Researcher: The target is a pyridoxamine 5'-phosphate oxidase N-terminal domain-containing protein from Actinomycetes.

Target sequence: METLSLADFTSFVRANPLGVVATTAPNGHPEAALVSFAVTPDGSLLFNAHHTTRKVANLRANPRAAAVIGCTGTISVQVEGEAVLESSTDAAQIYLEQFPGSRALDEAFALLRLTPDWLRSYDASVEPARVSEGVPAWQ

Starting minibinder: MNKKEIKKEMKKILKKQFGFDDAAVEFLDAAIDNLVERLSKVKGLSEEEQKEQAVAFIDDYLSLQ

Predicted complex (target, then binder):
């Protein structure tokens, strides 16, 4: 069973930017937060957060993250991977292209890049629901 | 702007500047109402300043979670 193609994944994220990111606190507890995801042409996810948030602190200590994308329709995508702080101007420009109202270039905010190493899509628009999962084809 | 106008502006900002479709905006309706209440209490703003603050309120909501 094949995972989403790069084109399908990027199109899906662009159409469904509202998602949840999950991180791990120092005590091992899972923590989750609402974010807006942009996507790079090579299939990384970008999200912006104030540098004082727990998700930024958690990811500095442990880059393993998960995400769920697609909360308002019949398809959801679960993502696993590593999220690291992104300093590149190119990544910030990609983020701002999708979210022009964001202050991603302001020093108070951190831009995070989550690189997927596992995907699971769930498509409830058909019966039985269509599931696909695995290592992203473009990784 | 009054609250109704602020809400219309915030929905426009979410769609145009943050990439949300109608379903996502509806999903956030209660959060939008909260942001509208908070912005309506900020005194001394021109209409253009209110629009700028609306963008900032939305960006804060999305980035401070």
């Amino acid at each position: 069973m094949e995972t989403l193609s790069l084109a399908d994944f990027t199109s899906f994220v662009r159409a469904n930017p509202l998602g949840v990111v999950a991180t791990t606190a120092p005590n091992g507890h899972p923590e989750a937060a609402l974010v807006s995801f942009a996507v790079t042409p090579d299939g990384s996810l970008l999200f912006n957060a104030h540098h004082t948030t727990r998700k930024v602190a958690n990811l500095r200590a442990n880059p393993r993250a998960a995400a769920v994308i697609g909360c308002t329709g019949t398809i959801s995508v679960q993502v696993e991977g590593e999220a690291v702080l992104e300093s590149s101007t190119d990544a910030a420009q990609i983020y701002l292209e999708q979210f022009p109202g964001s202050r991603a270039l302001d020093e108070a905010f951190a831009l995070l890049r989550l690189t997927p190493d596992w995907l699971r899509s769930y498509d409830a628009s058909v019966e039985p629901a269509r599931v696909s999962e695995g290592v992203p084809a473009w990784q | 702007m009054n609250k109704k106008e602020i809400k219309k502006e915030m929905k426009k900002i979410l769609k145009k500047q943050f990439g949300f479709d109608d379903a996502a905006v509806e999903f956030l309706d209660a959060a939008i109402d909260n942001l509208v209440e908070r912005l309506s209490k900020v005194k001394g703003l021109s209409e253009e300043e209110q629009k700028e603050q609306a963008v900032a309120f939305i960006d804060d909501y999305l980035s401070l979670q």

Modeller: All structures and binding effects here are computed predictions, not laboratory measurements.

Researcher: Binder K16, in helix 1, only grazes target P100. Is binding preserved in the K16E variant?

Modeller: Yes, predicted binding is essentially preserved. Glutamate grazes P100 too, so charge seems to matter little here. The starting design remains the current lead.

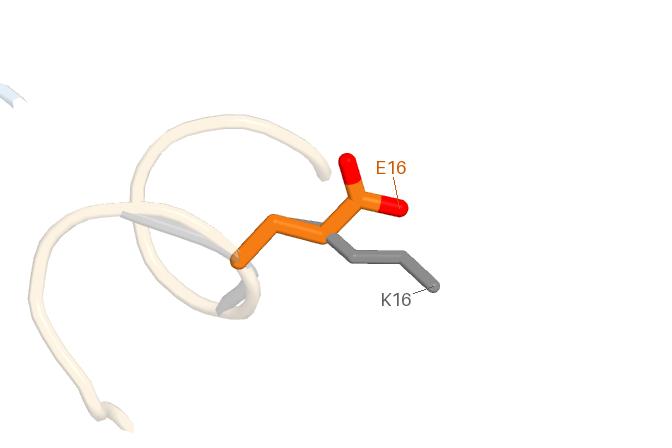
K16E, with the old side chain gray and the new one orange; target residues, otherwise blue, are too distant to be drawn. Only one of the repeated predictions is pictured each time, with dashes for its possible hydrogen bonds; some don't hold up in repeat predictions, and the text doesn't count them.

Researcher: Binder L62, in helix 3, lightly touches target L34, V35, S36 and N48. What's the likely effect of L62R?

Modeller: Likely a loss in binding, so leucine stays. No reliable bound structure emerges. A long, charged side chain may be a poor match for these uncharged strand residues.

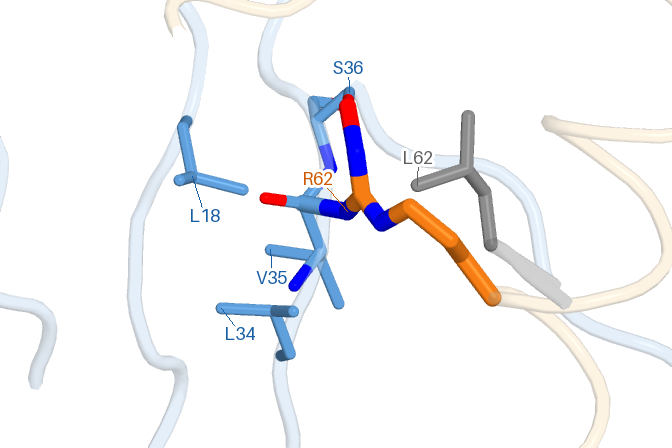
L62R beside target L18, L34, V35 and S36.

Researcher: Binder D60, also in helix 3, forms a salt bridge with target R103. Assuming the D60I variant were built, would it beat the current lead at binding?

Modeller: Probably not; it's predicted to fall short, and can't be placed on the target with confidence. Isoleucine has no charge to pair with arginine, which plausibly explains the loss.

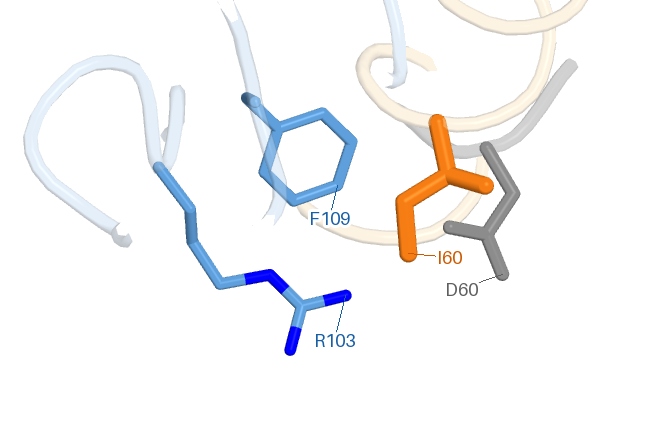
D60I with target R103 and F109.

Researcher: Binder S63 ends helix 3, resting against target F109 and sharing a backbone-to-backbone hydrogen bond with target H50. Is binding preserved in S63T?

Modeller: Preserved and improved, the predictions say. Threonine keeps both contacts and also packs against target N48 and A49, its extra methyl group probably filling a small space beside the strand. This variant becomes the current lead.

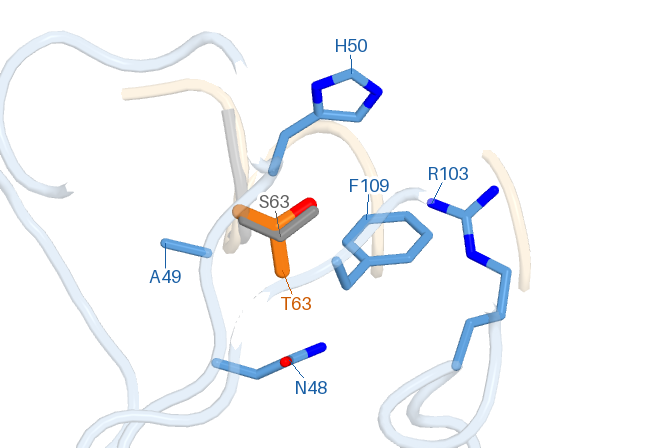
S63T among target N48, A49, H50, R103 and F109.

Researcher: Binder T63 now touches target N48, A49, H50 and F109. What's the likely effect of T63F?

Modeller: A large predicted loss in binding, with no dependable bound arrangement. The aromatic ring is probably too bulky for the space that threonine occupies.

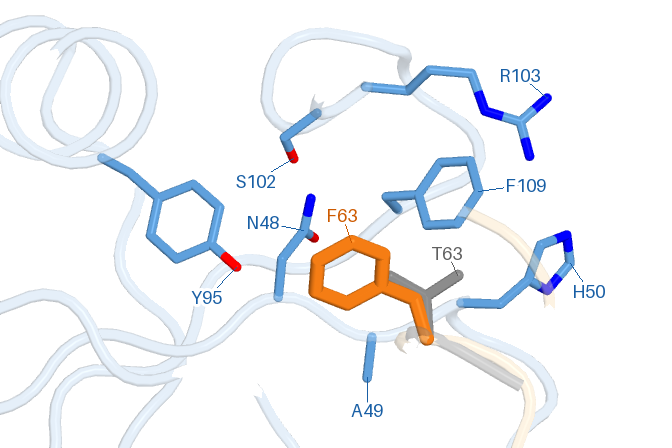
T63F with nearby target residues, including N48, H50, Y95 and F109.

Researcher: Suppose T63L were built, replacing that same threonine between the target's strand residues. Would it beat the current lead?

Modeller: Probably not; it's expected to fall far short, and its placement is uncertain. Hydrophobicity alone apparently isn't enough, and leucine's longer reach may crowd the site. T63 stays.

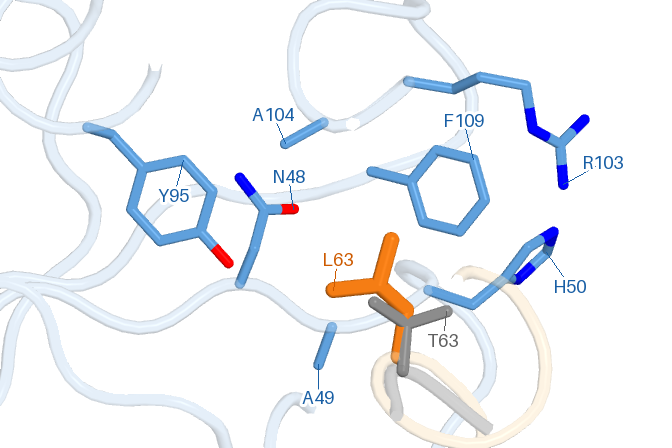
T63L with nearby target residues, including N48, H50, A104 and F109.

Researcher: Back at binder D60, the salt-bridge partner of target R103, is binding preserved in D60H?

Modeller: No, it's sharply reduced in the prediction. Histidine only brushes R103, and binder Y61 loses its packing against target L34. Being mostly neutral, histidine, like isoleucine, probably can't replace the charge pairing. D60 stays.

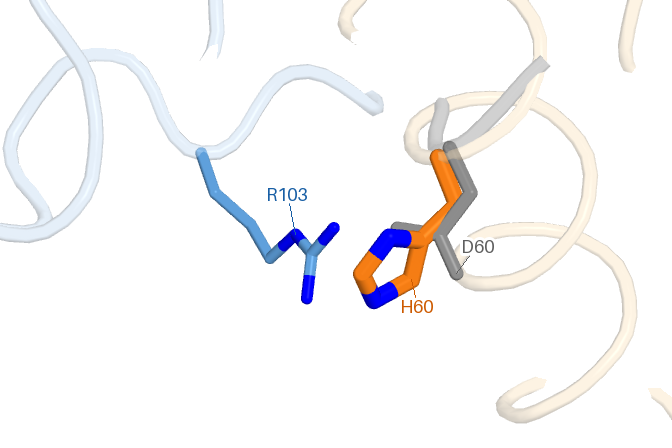
D60H beside target R103.

Researcher: Binder A56, in helix 3, has only marginal contact with target R103. What's the likely effect of A56I?

Modeller: A predicted gain in binding, making A56I/S63T the current lead. Isoleucine's contact with R103 is just as marginal, so the contacts don't explain the improvement.

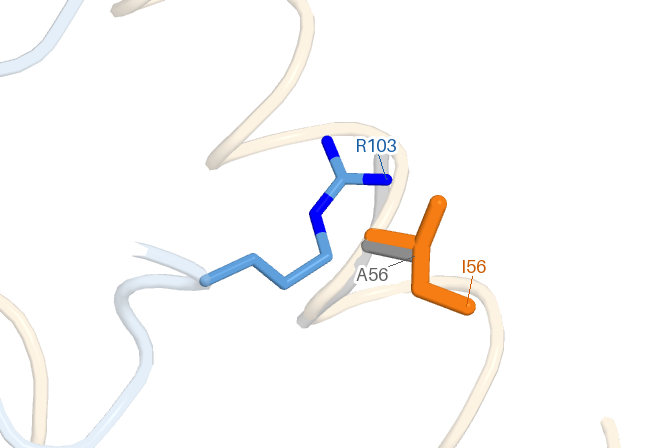
A56I beside target R103.

Researcher: Binder L62 now skims target L18, L34, V35, S36 and N48. If L62V were built, would it beat the current lead?

Modeller: Probably not; its computed binding falls short. Valine no longer reaches target L18, and binder F20 loses its packing against target P17. Together with the arginine result, this suggests that leucine's length and nonpolar character both matter, however light its contacts.

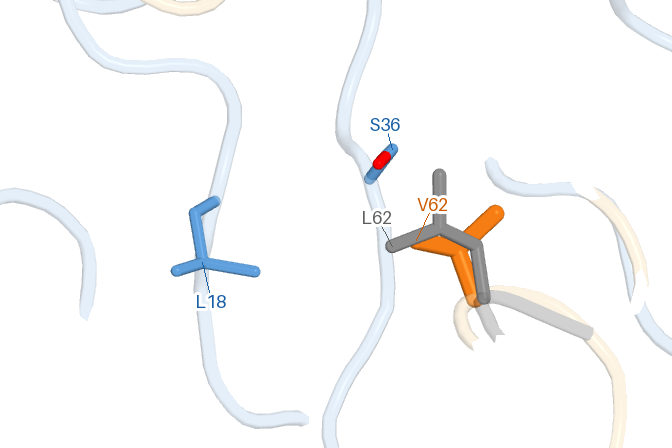
L62V with target L18 and S36.

Researcher: Binder Q53, in helix 3, makes no consistent contact with the target. Is binding preserved in Q53E?

Modeller: Yes, essentially preserved in the model. Glutamate finds no lasting partner either, which probably explains why the added charge matters so little. The mutation isn't carried forward.

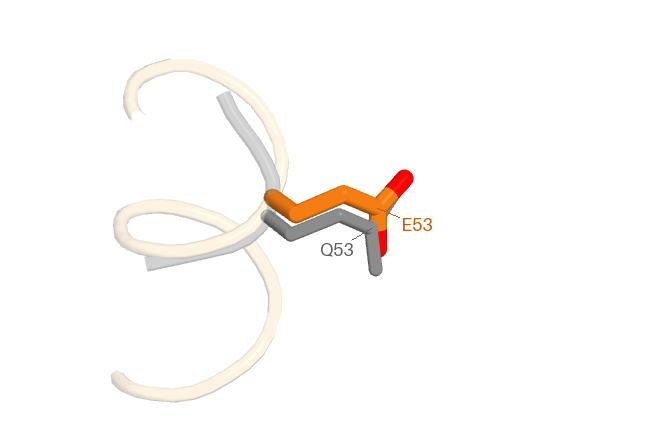
Q53E, with no target residue near enough to be drawn.

Researcher: Binder T63 still packs against target N48, A49 and F109 and bonds to target H50. What's the likely effect of the reversion T63S, with binder I56 present?

Modeller: A large loss in binding is expected, so threonine stays. Serine retains the H50 bond and F109 contact but gives up N48 and A49. That supports the idea that threonine's methyl group supplies important packing.

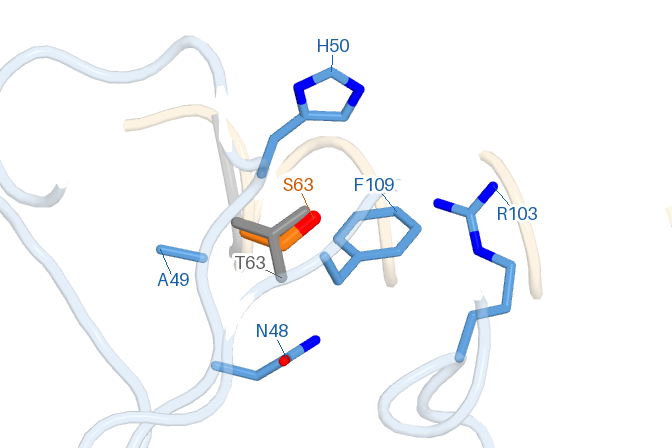
T63S among target N48, A49, H50, R103 and F109.

Researcher: Binder V55, in helix 3, lies against G101 in a target loop. Assuming V55T were built, would it beat the current lead?

Modeller: Probably not; they're predicted to be even, so valine stays. Threonine keeps the G101 contact, and binder F18 picks up packing against target S102 without a clear benefit. The similar branched shape may be all this spot needs.

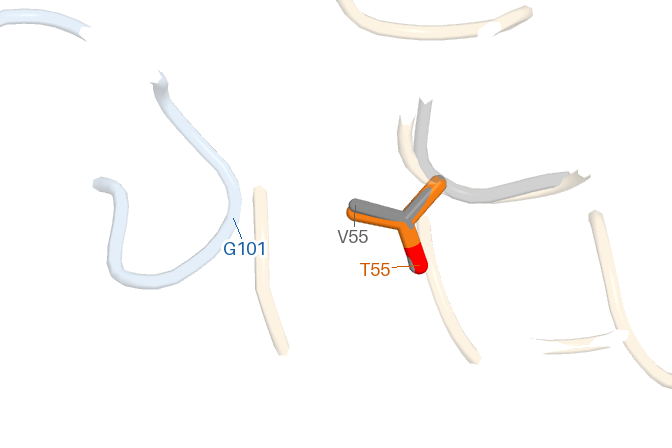
V55T beside target G101.

Researcher: Binder I56 only just reaches target R103. Is binding preserved in I56E?

Modeller: Yes, modelled binding is essentially preserved, and I56 is kept. Glutamate also just reaches R103, forming no salt bridge despite its opposite charge. Since it does about as well, hydrophobicity is an unlikely explanation for isoleucine's earlier gain.

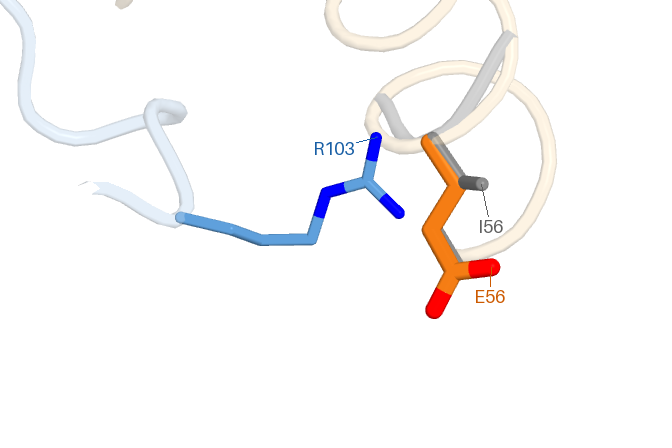
I56E beside target R103.

Researcher: Binder G19, in the loop after helix 1, makes glancing contact with target P17, Q98 and F99. What's the likely effect of G19N?

Modeller: Likely a gain in binding, according to the prediction. Asparagine hydrogen-bonds to the backbone of target R14 and packs against target F99. Its amide side chain probably anchors the loop in a way glycine cannot. G19N joins the current lead.

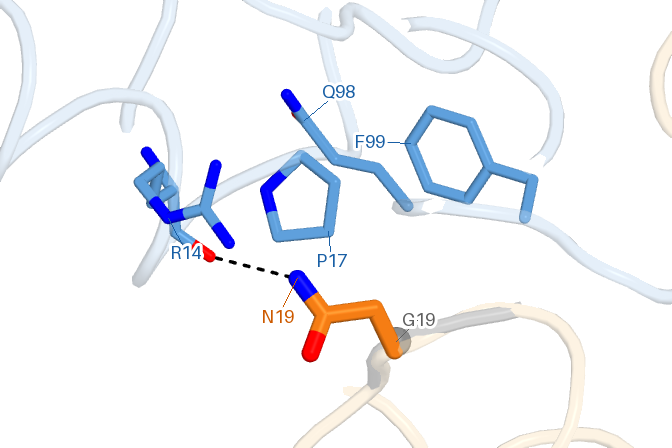
G19N with target R14, P17, Q98 and F99.

Researcher: Binder Q17, in helix 1, sits against target G101, and their backbones share a hydrogen bond. If Q17M were built, would it beat the current lead?

Modeller: Probably not; expected binding is even, so glutamine stays. Methionine keeps both interactions. A bond between backbones doesn't need the side-chain amide, which probably explains the tolerance.

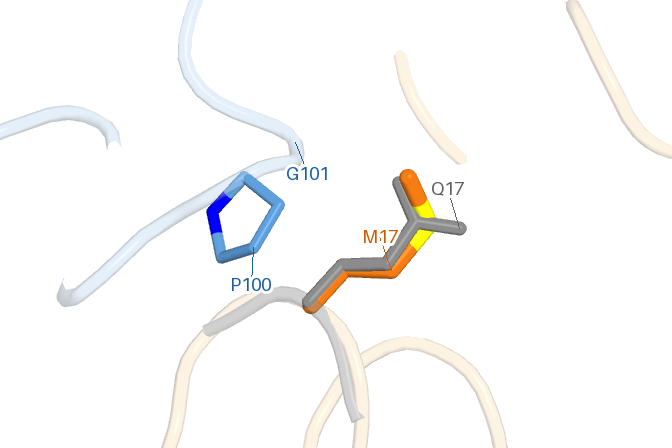
Q17M with target P100 and G101.

Researcher: Returning to binder T63, set against target N48, A49 and F109 and bonded to target H50, is binding preserved in T63M?

Modeller: No, predicted binding is greatly reduced. Methionine keeps the H50 bond and the N48 and F109 packing, but loses A49. A long, flexible chain apparently can't reproduce threonine's compact fit.

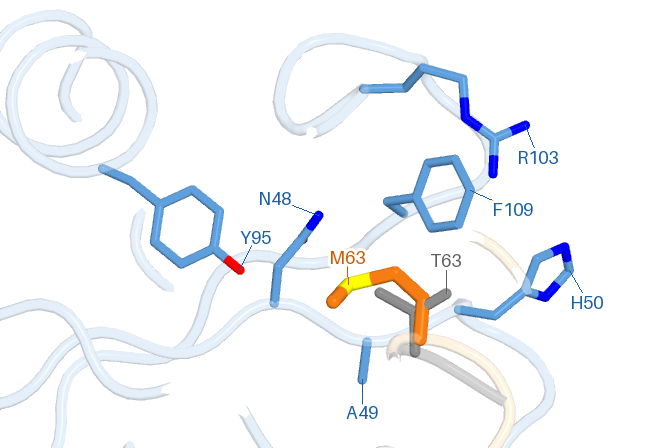
T63M among target N48, A49, H50, Y95, R103 and F109.

Researcher: Which design comes out best overall?

Modeller: G19N/A56I/S63T, which is predicted to bind far better than the starting design and has a confidently modelled interface.

Final sequence: MNKKEIKKEMKKILKKQFNFDDAAVEFLDAAIDNLVERLSKVKGLSEEEQKEQAVIFIDDYLTLQ

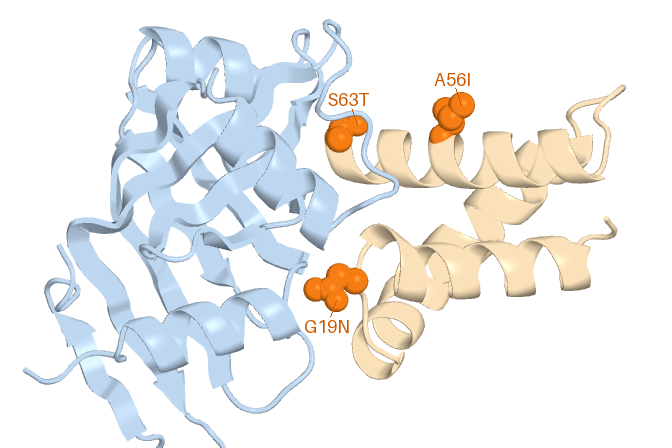
The final complex, with the target pale blue, the binder pale orange and the side chains that differ from the start as orange spheres.

Researcher: What does this target want from a binder?

Modeller: The predictions favor a close fit at the end of helix 3. Binder position 63 does best with threonine, which packs against target N48, A49 and F109 while its backbone bonds to target H50. Nearby, the acidic binder residues D59 and D60 both form salt bridges with target R103, and leucine is preferred at binder position 62.

They also favor asparagine at binder position 19, reaching target R14 and F99. Binder F20, F27 and L28 give target L18 a hydrophobic cover, binder F18 meets target F99 and G101, and binder L64 and Q65 contact target H50, L34 and K55 between them. Those residues, like D59, go unmutated, so their importance is inferred from contacts alone.

Isoleucine is favored over alanine at binder position 56 for unclear reasons, with glutamate about as good, and binder positions 16, 17, 53 and 55 tolerate the mutations tried. The predictions argue against serine or larger residues at 63, removing the negative charge at 60, and a shorter or positively charged side chain at 62.